The starting design was a 112-residue nanobody set against a DUF4154 domain-containing protein from Azospirillaceae. Every structure here was computed, and every change in binding is a model's prediction about the interface, not a measurement.

The target sequence, possibly one domain of the protein: MKMTMGIALAAMVGLTGSPALADMTAKDVQVIAKTLGFTVPPLTGAVKVAVVFDPASPASQKDADDLKGILGSGLAVGAATLSPVLVPIAQLDAGLNGTGLVLVTSGLSAQQERVFAAAKAKKLISVSPDAACVRSGHCVMGIKSEPKVEIVINKSAADASSVSFAPAFRMMISEI

The starting nanobody, numbered sequentially rather than by an antibody scheme: EVQLVESGGGLVQAGGSLRLSCVASGITDGLYTVAWYRQPPGNERDWVATIRNEELIYADSVKGRFTVSRDNAKNTLYLQMNSLEPEDTATYYCWDFLADIWGQGTLVTVSS

Modelled complex:
Amino acid sequence: MKMTMGIALAAMVGLTGSPALADMTAKDVQVIAKTLGFTVPPLTGAVKVAVVFDPASPASQKDADDLKGILGSGLAVGAATLSPVLVPIAQLDAGLNGTGLVLVTSGLSAQQERVFAAAKAKKLISVSPDAACVRSGHCVMGIKSEPKVEIVINKSAADASSVSFAPAFRMMISEI
Amino acid sequence: EVQLVESGGGLVQAGGSLRLSCVASGITDGLYTVAWYRQPPGNERDWVATIRNEELIYADSVKGRFTVSRDNAKNTLYLQMNSLEPEDTATYYCWDFLADIWGQGTLVTVSS
């Protein structure tokens, strides 16, 4: 009569933010933060991190909320303290003002080019865990921390954004 | 909590060989993006070699003479230095990118 309903073991499927869906992790944020010490000039002091997201995308909204939690009131890494600023895609141009770094959340694949154009215009580093973003030149940096750390820089995107990296850093990353 | 300790430096005649070790403690994710640097007396720290994932990358000045390797089971980075020249005299440091930490260095002196 009701046996099969209780199984909606669909309930077992309550794993939100499945890693396979490319949410940005705390480890990703730590690696990104380390790279900021290698920009020319290095990012130091209080740095506002633009977390760009689309509120109409549940995946993007969740990723943004998770990143806000990871960064907290300020994440200290090296000589910088990173504080989140949530930037809905509709507020992109004004929302990037005063920020030093752009994180492109999941769920923005159709809008990555628009985010890149805005970040580039303000000479900001754009970063995504989505490898397609960096490969297409719509992000300066692609980062993947699992199963092992990989950092990819798109040279044309970096040049267009007026972003440079110390020579020592370029020896530690893949440049495309 | 990450610490890097270099060892294996010493005095060696030109043409000789040395093997440096860098042992890491407190590493949770292995040694995937790690490098050797050296600081010659009176000069700035120069890059020597990098292991980036599976890729081995060398400065032109050491290519063909130095070999970098790692043993992740032991959290150890190695630098095999062959055909040493007086210009290789330096304090050698290992560096882990993720931890952004340096060892204390190990001195290599190559006499002519």

The nanobody sat over a hydrophobic patch, with its T33, A35, T50, R52, W95 and F97 gathered around target M172. Framework residues Y37 and W47 rested on target A168 and M171. At the rim, binder D29 and E54 formed salt bridges with target K27 and K148, while R52 and N53 hydrogen-bonded to the target backbone at I173 and V149.

The first step, F97→L in CDR3, raised predicted binding. The phenylalanine had lain against target F38, I151, F169 and M172. Leucine kept all but I151, and binder R52 gained a contact with target S174. A smaller hydrophobe apparently sufficed, though the contacts did not show why it should do better. L97 entered the baseline.

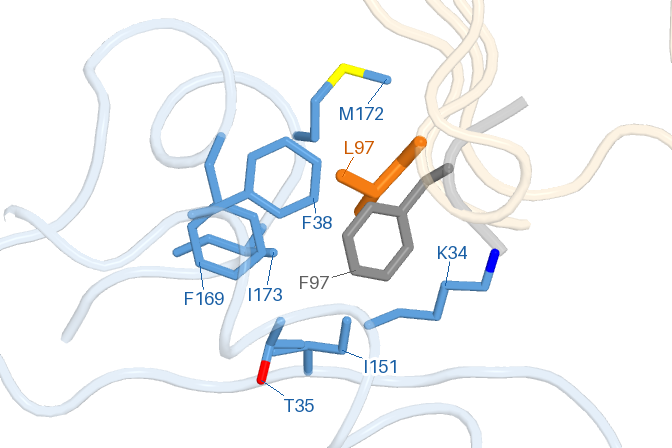
F97→L beside target F38, I151, F169 and M172, with the old side chain gray, the new one orange and the target's residues blue. In every panel, a dashed line is a polar contact in that particular model; a bond that most other predictions lack is treated as absent in the text.

As a variant of that baseline, T33→H in CDR1 was predicted to be a much stronger binder. Threonine had touched target M172, whereas histidine lay against V149 and hydrogen-bonded to its backbone. Binder Y32 lost its contact with target K148. The ring's extra reach to the loop holding V149 plausibly accounted for the gain, and H33 was carried forward.

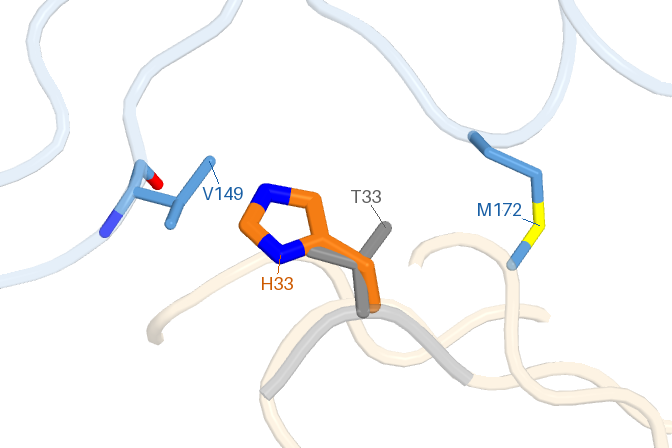
T33→H with target V149 and M172.

Next came V34→T in CDR1, with a predicted call of little change. Both side chains only grazed target M172. Binder H33 and N53 lost their hydrogen bonds to target V149, while Y32 regained K148 and R52 bonded to the M171 backbone. These shifts may have offset one another, and the baseline kept V34.

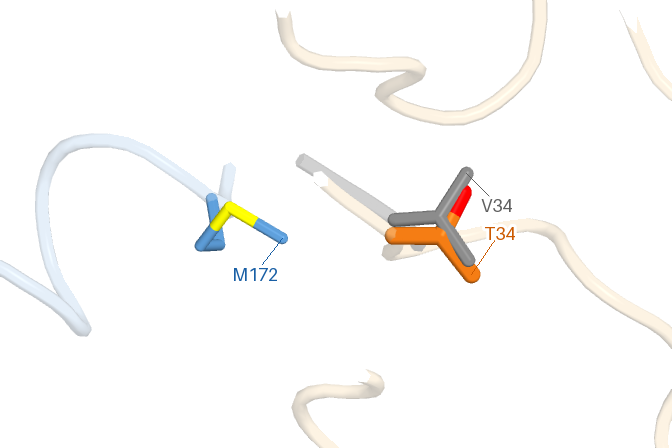
V34→T with target M172.

With R52→W in CDR2, predicted binding fell sharply. Arginine had run along target M172, I173 and S174, hydrogen-bonding to the I173 backbone. The variant could not be placed reliably, so it offered no contacts to compare. A broad, rigid ring may simply not fit where the flexible chain did.

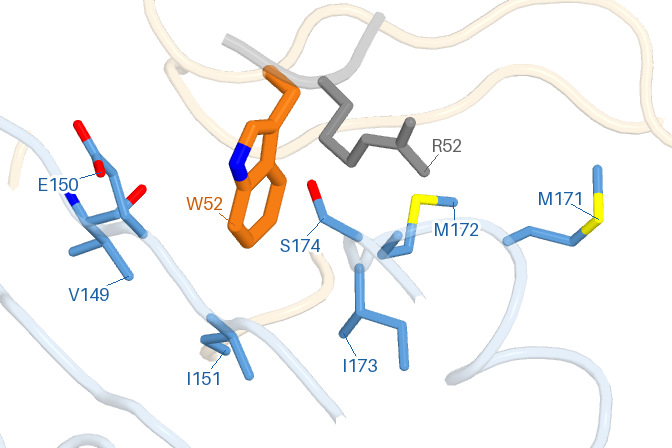
R52→W with target I151, M171, M172, I173 and S174.

R52→S made a weaker binder than the baseline in the model. Serine hydrogen-bonded to the backbone of target M172, but gave up arginine's bond to I173 and all its packing. It was probably too short to cover this stretch.

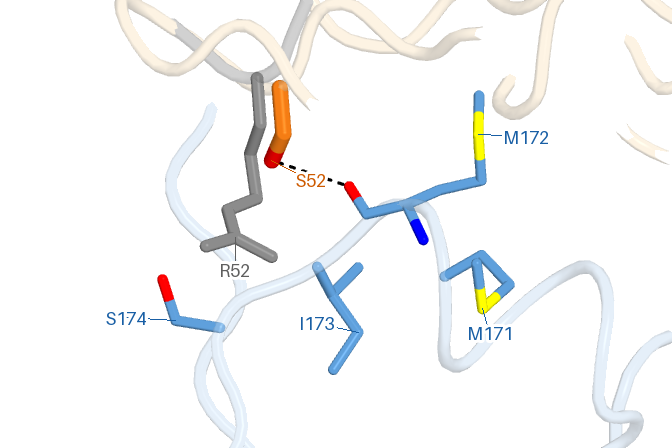
R52→S with target M171, M172, I173 and S174.

For R52→Y, the predicted call was a large loss. Tyrosine still lay along target M172, I173 and S174, but its hydrogen bond went to the backbone of I151 instead of I173. Covering the same residues was not enough, which suggested that arginine's shape and particular hydrogen bond mattered. R52 stayed.

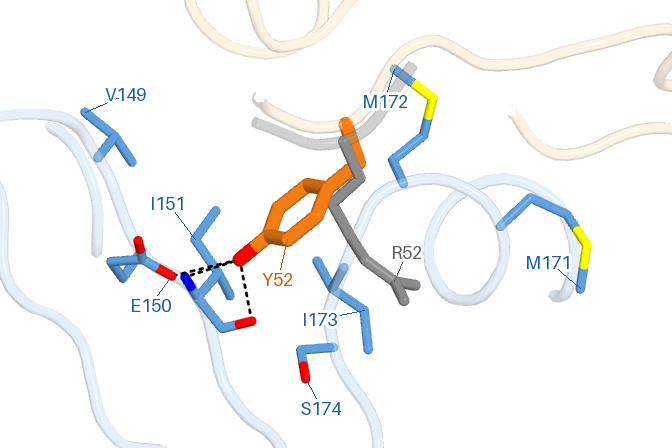
R52→Y with target I151, M172, I173 and S174.

V34→L left predicted binding about where it was. Like valine, leucine hardly met target M172. Binder D29 gained a salt bridge to target K34 and a contact with V149, and T28 made a backbone hydrogen bond to target K27. Meanwhile H33 and N53 lost their bonds to V149, and N53 left K148. The rim seemed able to trade contacts at little cost, and the edit was not kept.

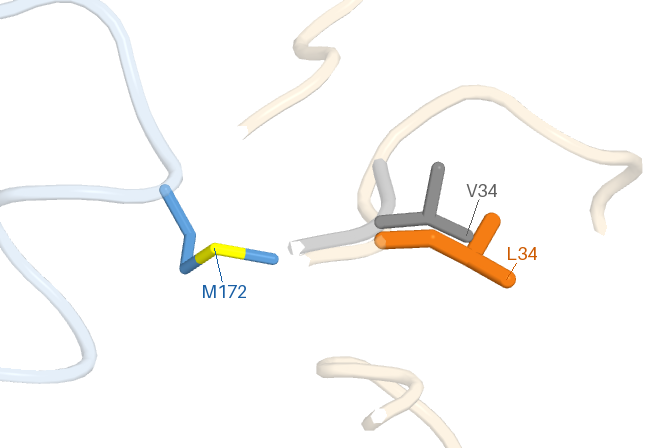
V34→L with target M172.

The reversal L97→F gave a binder modelled as roughly equal to the baseline. Phenylalanine recovered target I151 alongside F38, F169 and M172, while binder A35 lost touch with M172. Leucine's earlier advantage was therefore not evident with H33 present, and either hydrophobe appeared to serve. L97 remained.

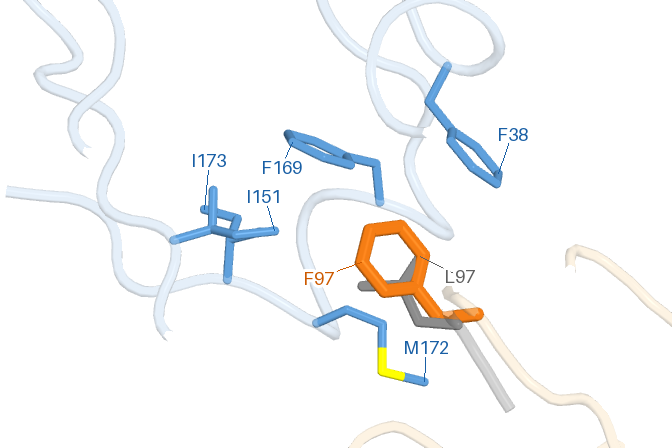
L97→F with target F38, I151, F169 and M172.

The next step, R52→L, was predicted to reduce binding. Leucine held on to target M172 and I173 but did not reach S174, and its side chain could not hydrogen-bond to I173. Binder N53 also lost its bond to target V149. Hydrophobic contact seemed to replace only part of what arginine supplied, so the baseline stood.

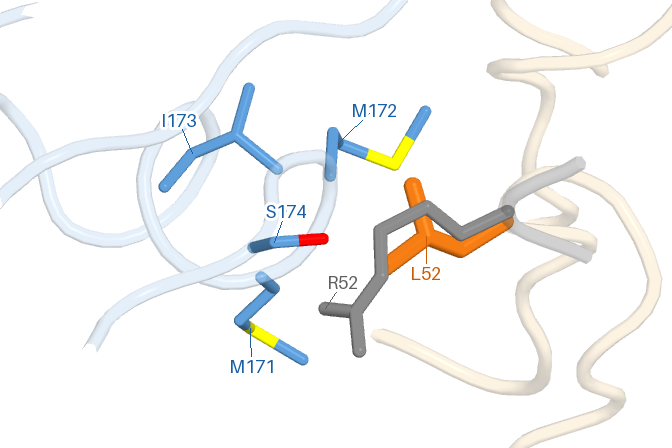
R52→L with target M171, M172, I173 and S174.

On L98→E in CDR3, computed binding dropped steeply. In the baseline, leucine lay against target V149 and made a backbone hydrogen bond to target K34. Glutamate kept that bond but lost V149, and formed no salt bridge with the lysine. Binder D29 also lost its salt bridge to target K27, although T50 gained a bond to the M171 backbone. An unpaired charge in place of a hydrophobic contact was a likely cause, and L98 stayed.

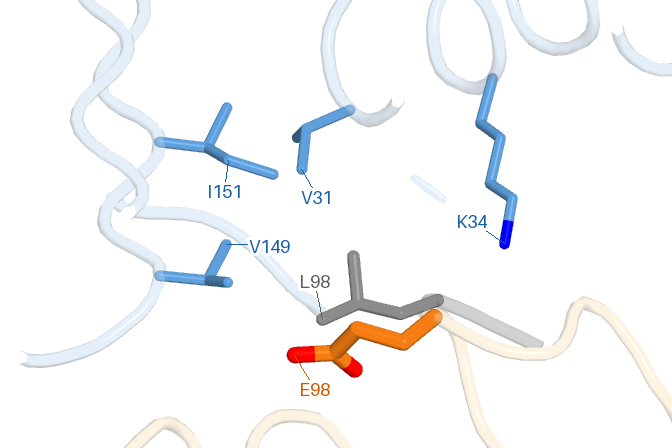
L98→E with target V31, K34, V149 and I151.

H33→R was expected to bind more weakly than the baseline. Arginine kept histidine's hydrogen bond to the target V149 backbone, added one to M172 and formed a salt bridge with E150, but it no longer packed against V149. The ring's close fit may have been worth more than the added polar contacts, which must compete with water. H33 was retained.

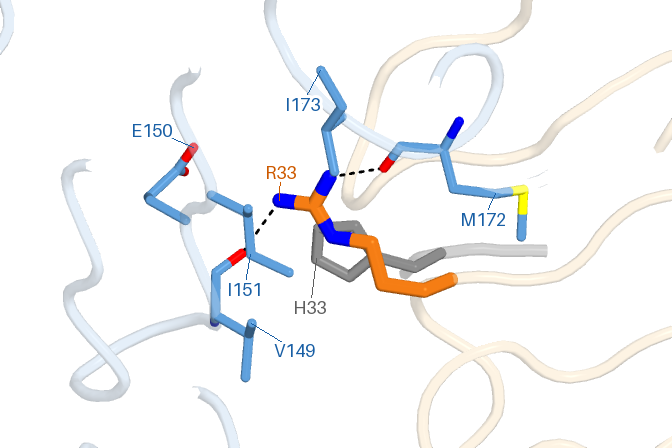
H33→R with target V149, E150 and M172.

A35→M in CDR1 drew a predicted call of reduced binding. Alanine had touched target M172, and methionine reached A168 as well. Around it, binder T50 came off M172 and N53 lost both K148 and V149, despite new contacts from Y32 to K148, L97 to I151 and D100 to target K34. The longer side chain may have crowded its neighbours around M172, and it was dropped.

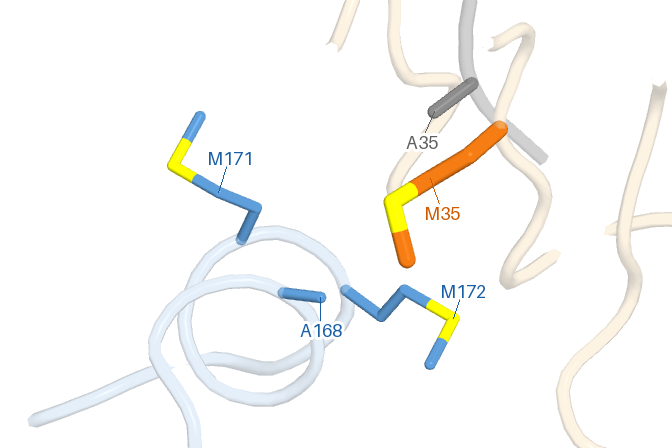
A35→M with target A168, M171 and M172.

With T50→I in CDR2, predicted binding went up. Threonine had met only target M172, while isoleucine lay against both M171 and M172. Binder R52 added a hydrogen bond to the M171 backbone and Y32 regained K148, although H33 and N53 lost their bonds to V149 and N53 left K148. Isoleucine is branched like threonine but wholly nonpolar, which probably suited the two methionines. I50 joined the baseline.

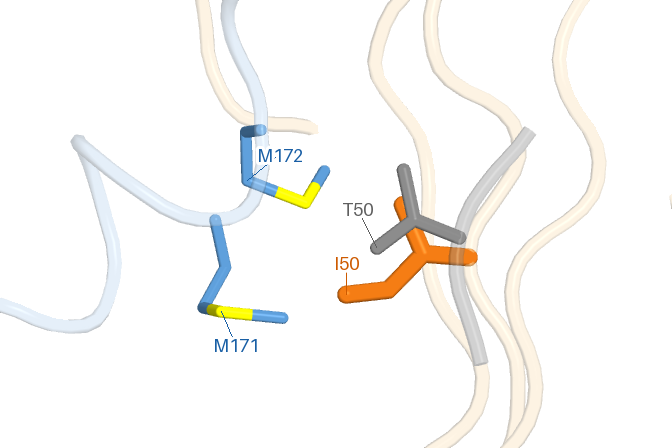
T50→I with target M171 and M172.

As a variant of this new baseline, R52→L was a far weaker binder by prediction. Arginine now bonded to the backbone of both target M171 and I173 while lying along M172 and I173. Leucine could supply neither bond, and the model found no dependable placement for the variant. I50 evidently did not make arginine dispensable.

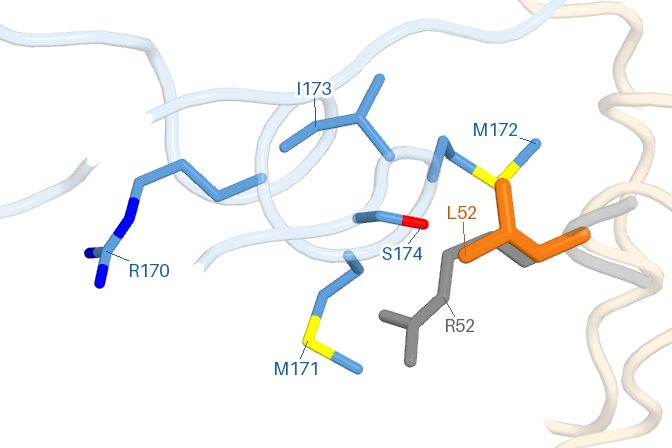
R52→L with target M171, M172, I173 and S174.

For I50→W, the prediction was a heavy loss of binding. Tryptophan touched the same target residues as isoleucine, M171 and M172, so the contacts alone did not explain it. The ring may have been too bulky for the space, and I50 stayed.

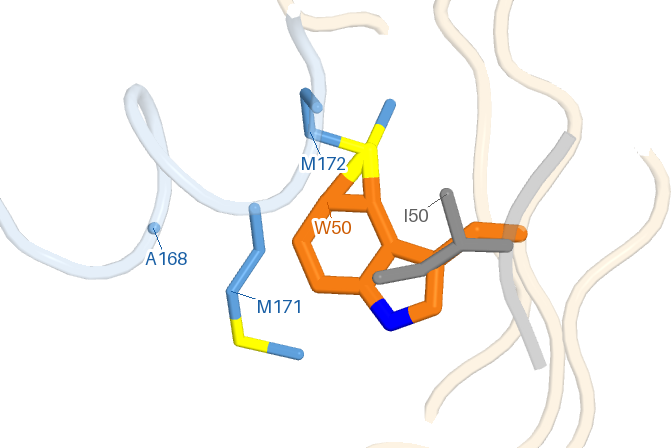
I50→W with target A168, M171 and M172.

With R52→Y on the I50 baseline, predicted binding fell a long way. Arginine's two backbone bonds and its packing along target M172 and I173 gave way to a complex too uncertain to interpret. The result agreed with the earlier aromatic edits at this position, and R52 was kept.

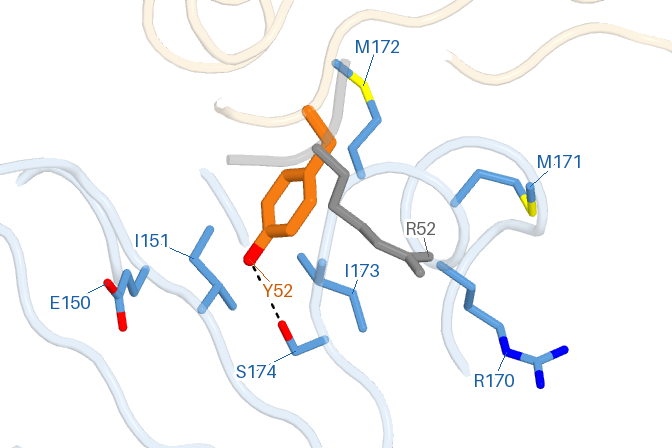
R52→Y with target I151, M171, M172, I173 and S174.

The best design carried T33→H, T50→I and F97→L. It was predicted to bind far better than the start, and its interface was modelled with confidence.

Its sequence: EVQLVESGGGLVQAGGSLRLSCVASGITDGLYHVAWYRQPPGNERDWVAIIRNEELIYADSVKGRFTVSRDNAKNTLYLQMNSLEPEDTATYYCWDLLADIWGQGTLVTVSS

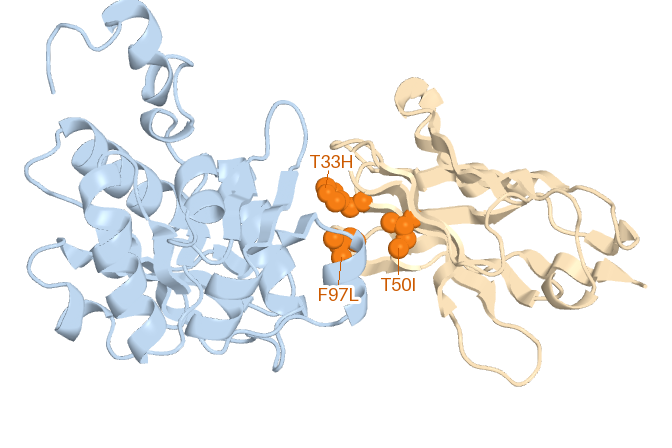
The whole final complex, with the target pale blue, the binder pale orange and the side chains that differ from the start as orange spheres.

On this target, the predictions favored a close, mostly hydrophobic fit around M172, which binder H33, A35, I50, R52, W95 and L97 all touched in the final model. Position 50 did best with a medium aliphatic side chain spanning target M171 and M172, and position 35 preferred alanine to methionine. Position 97 accepted leucine or phenylalanine against target F38 and F169. At target V149, the model favored histidine at 33 and leucine at 98. The histidine's packing seemed to matter more than its hydrogen bond, which the best design lacked.

The clearest polar preference was arginine at 52, lying along the target and bonding to the backbone of M171 and I173. Every replacement tried there lowered predicted binding. Binder W47, W95 and the salt bridges from D29 and E54 to target K27 and K148 were present in the final model but never edited, and position 34 made little difference. The predictions argued against large aromatics at 50 or 52, extra bulk at 35, arginine at 33 and an acid at 98.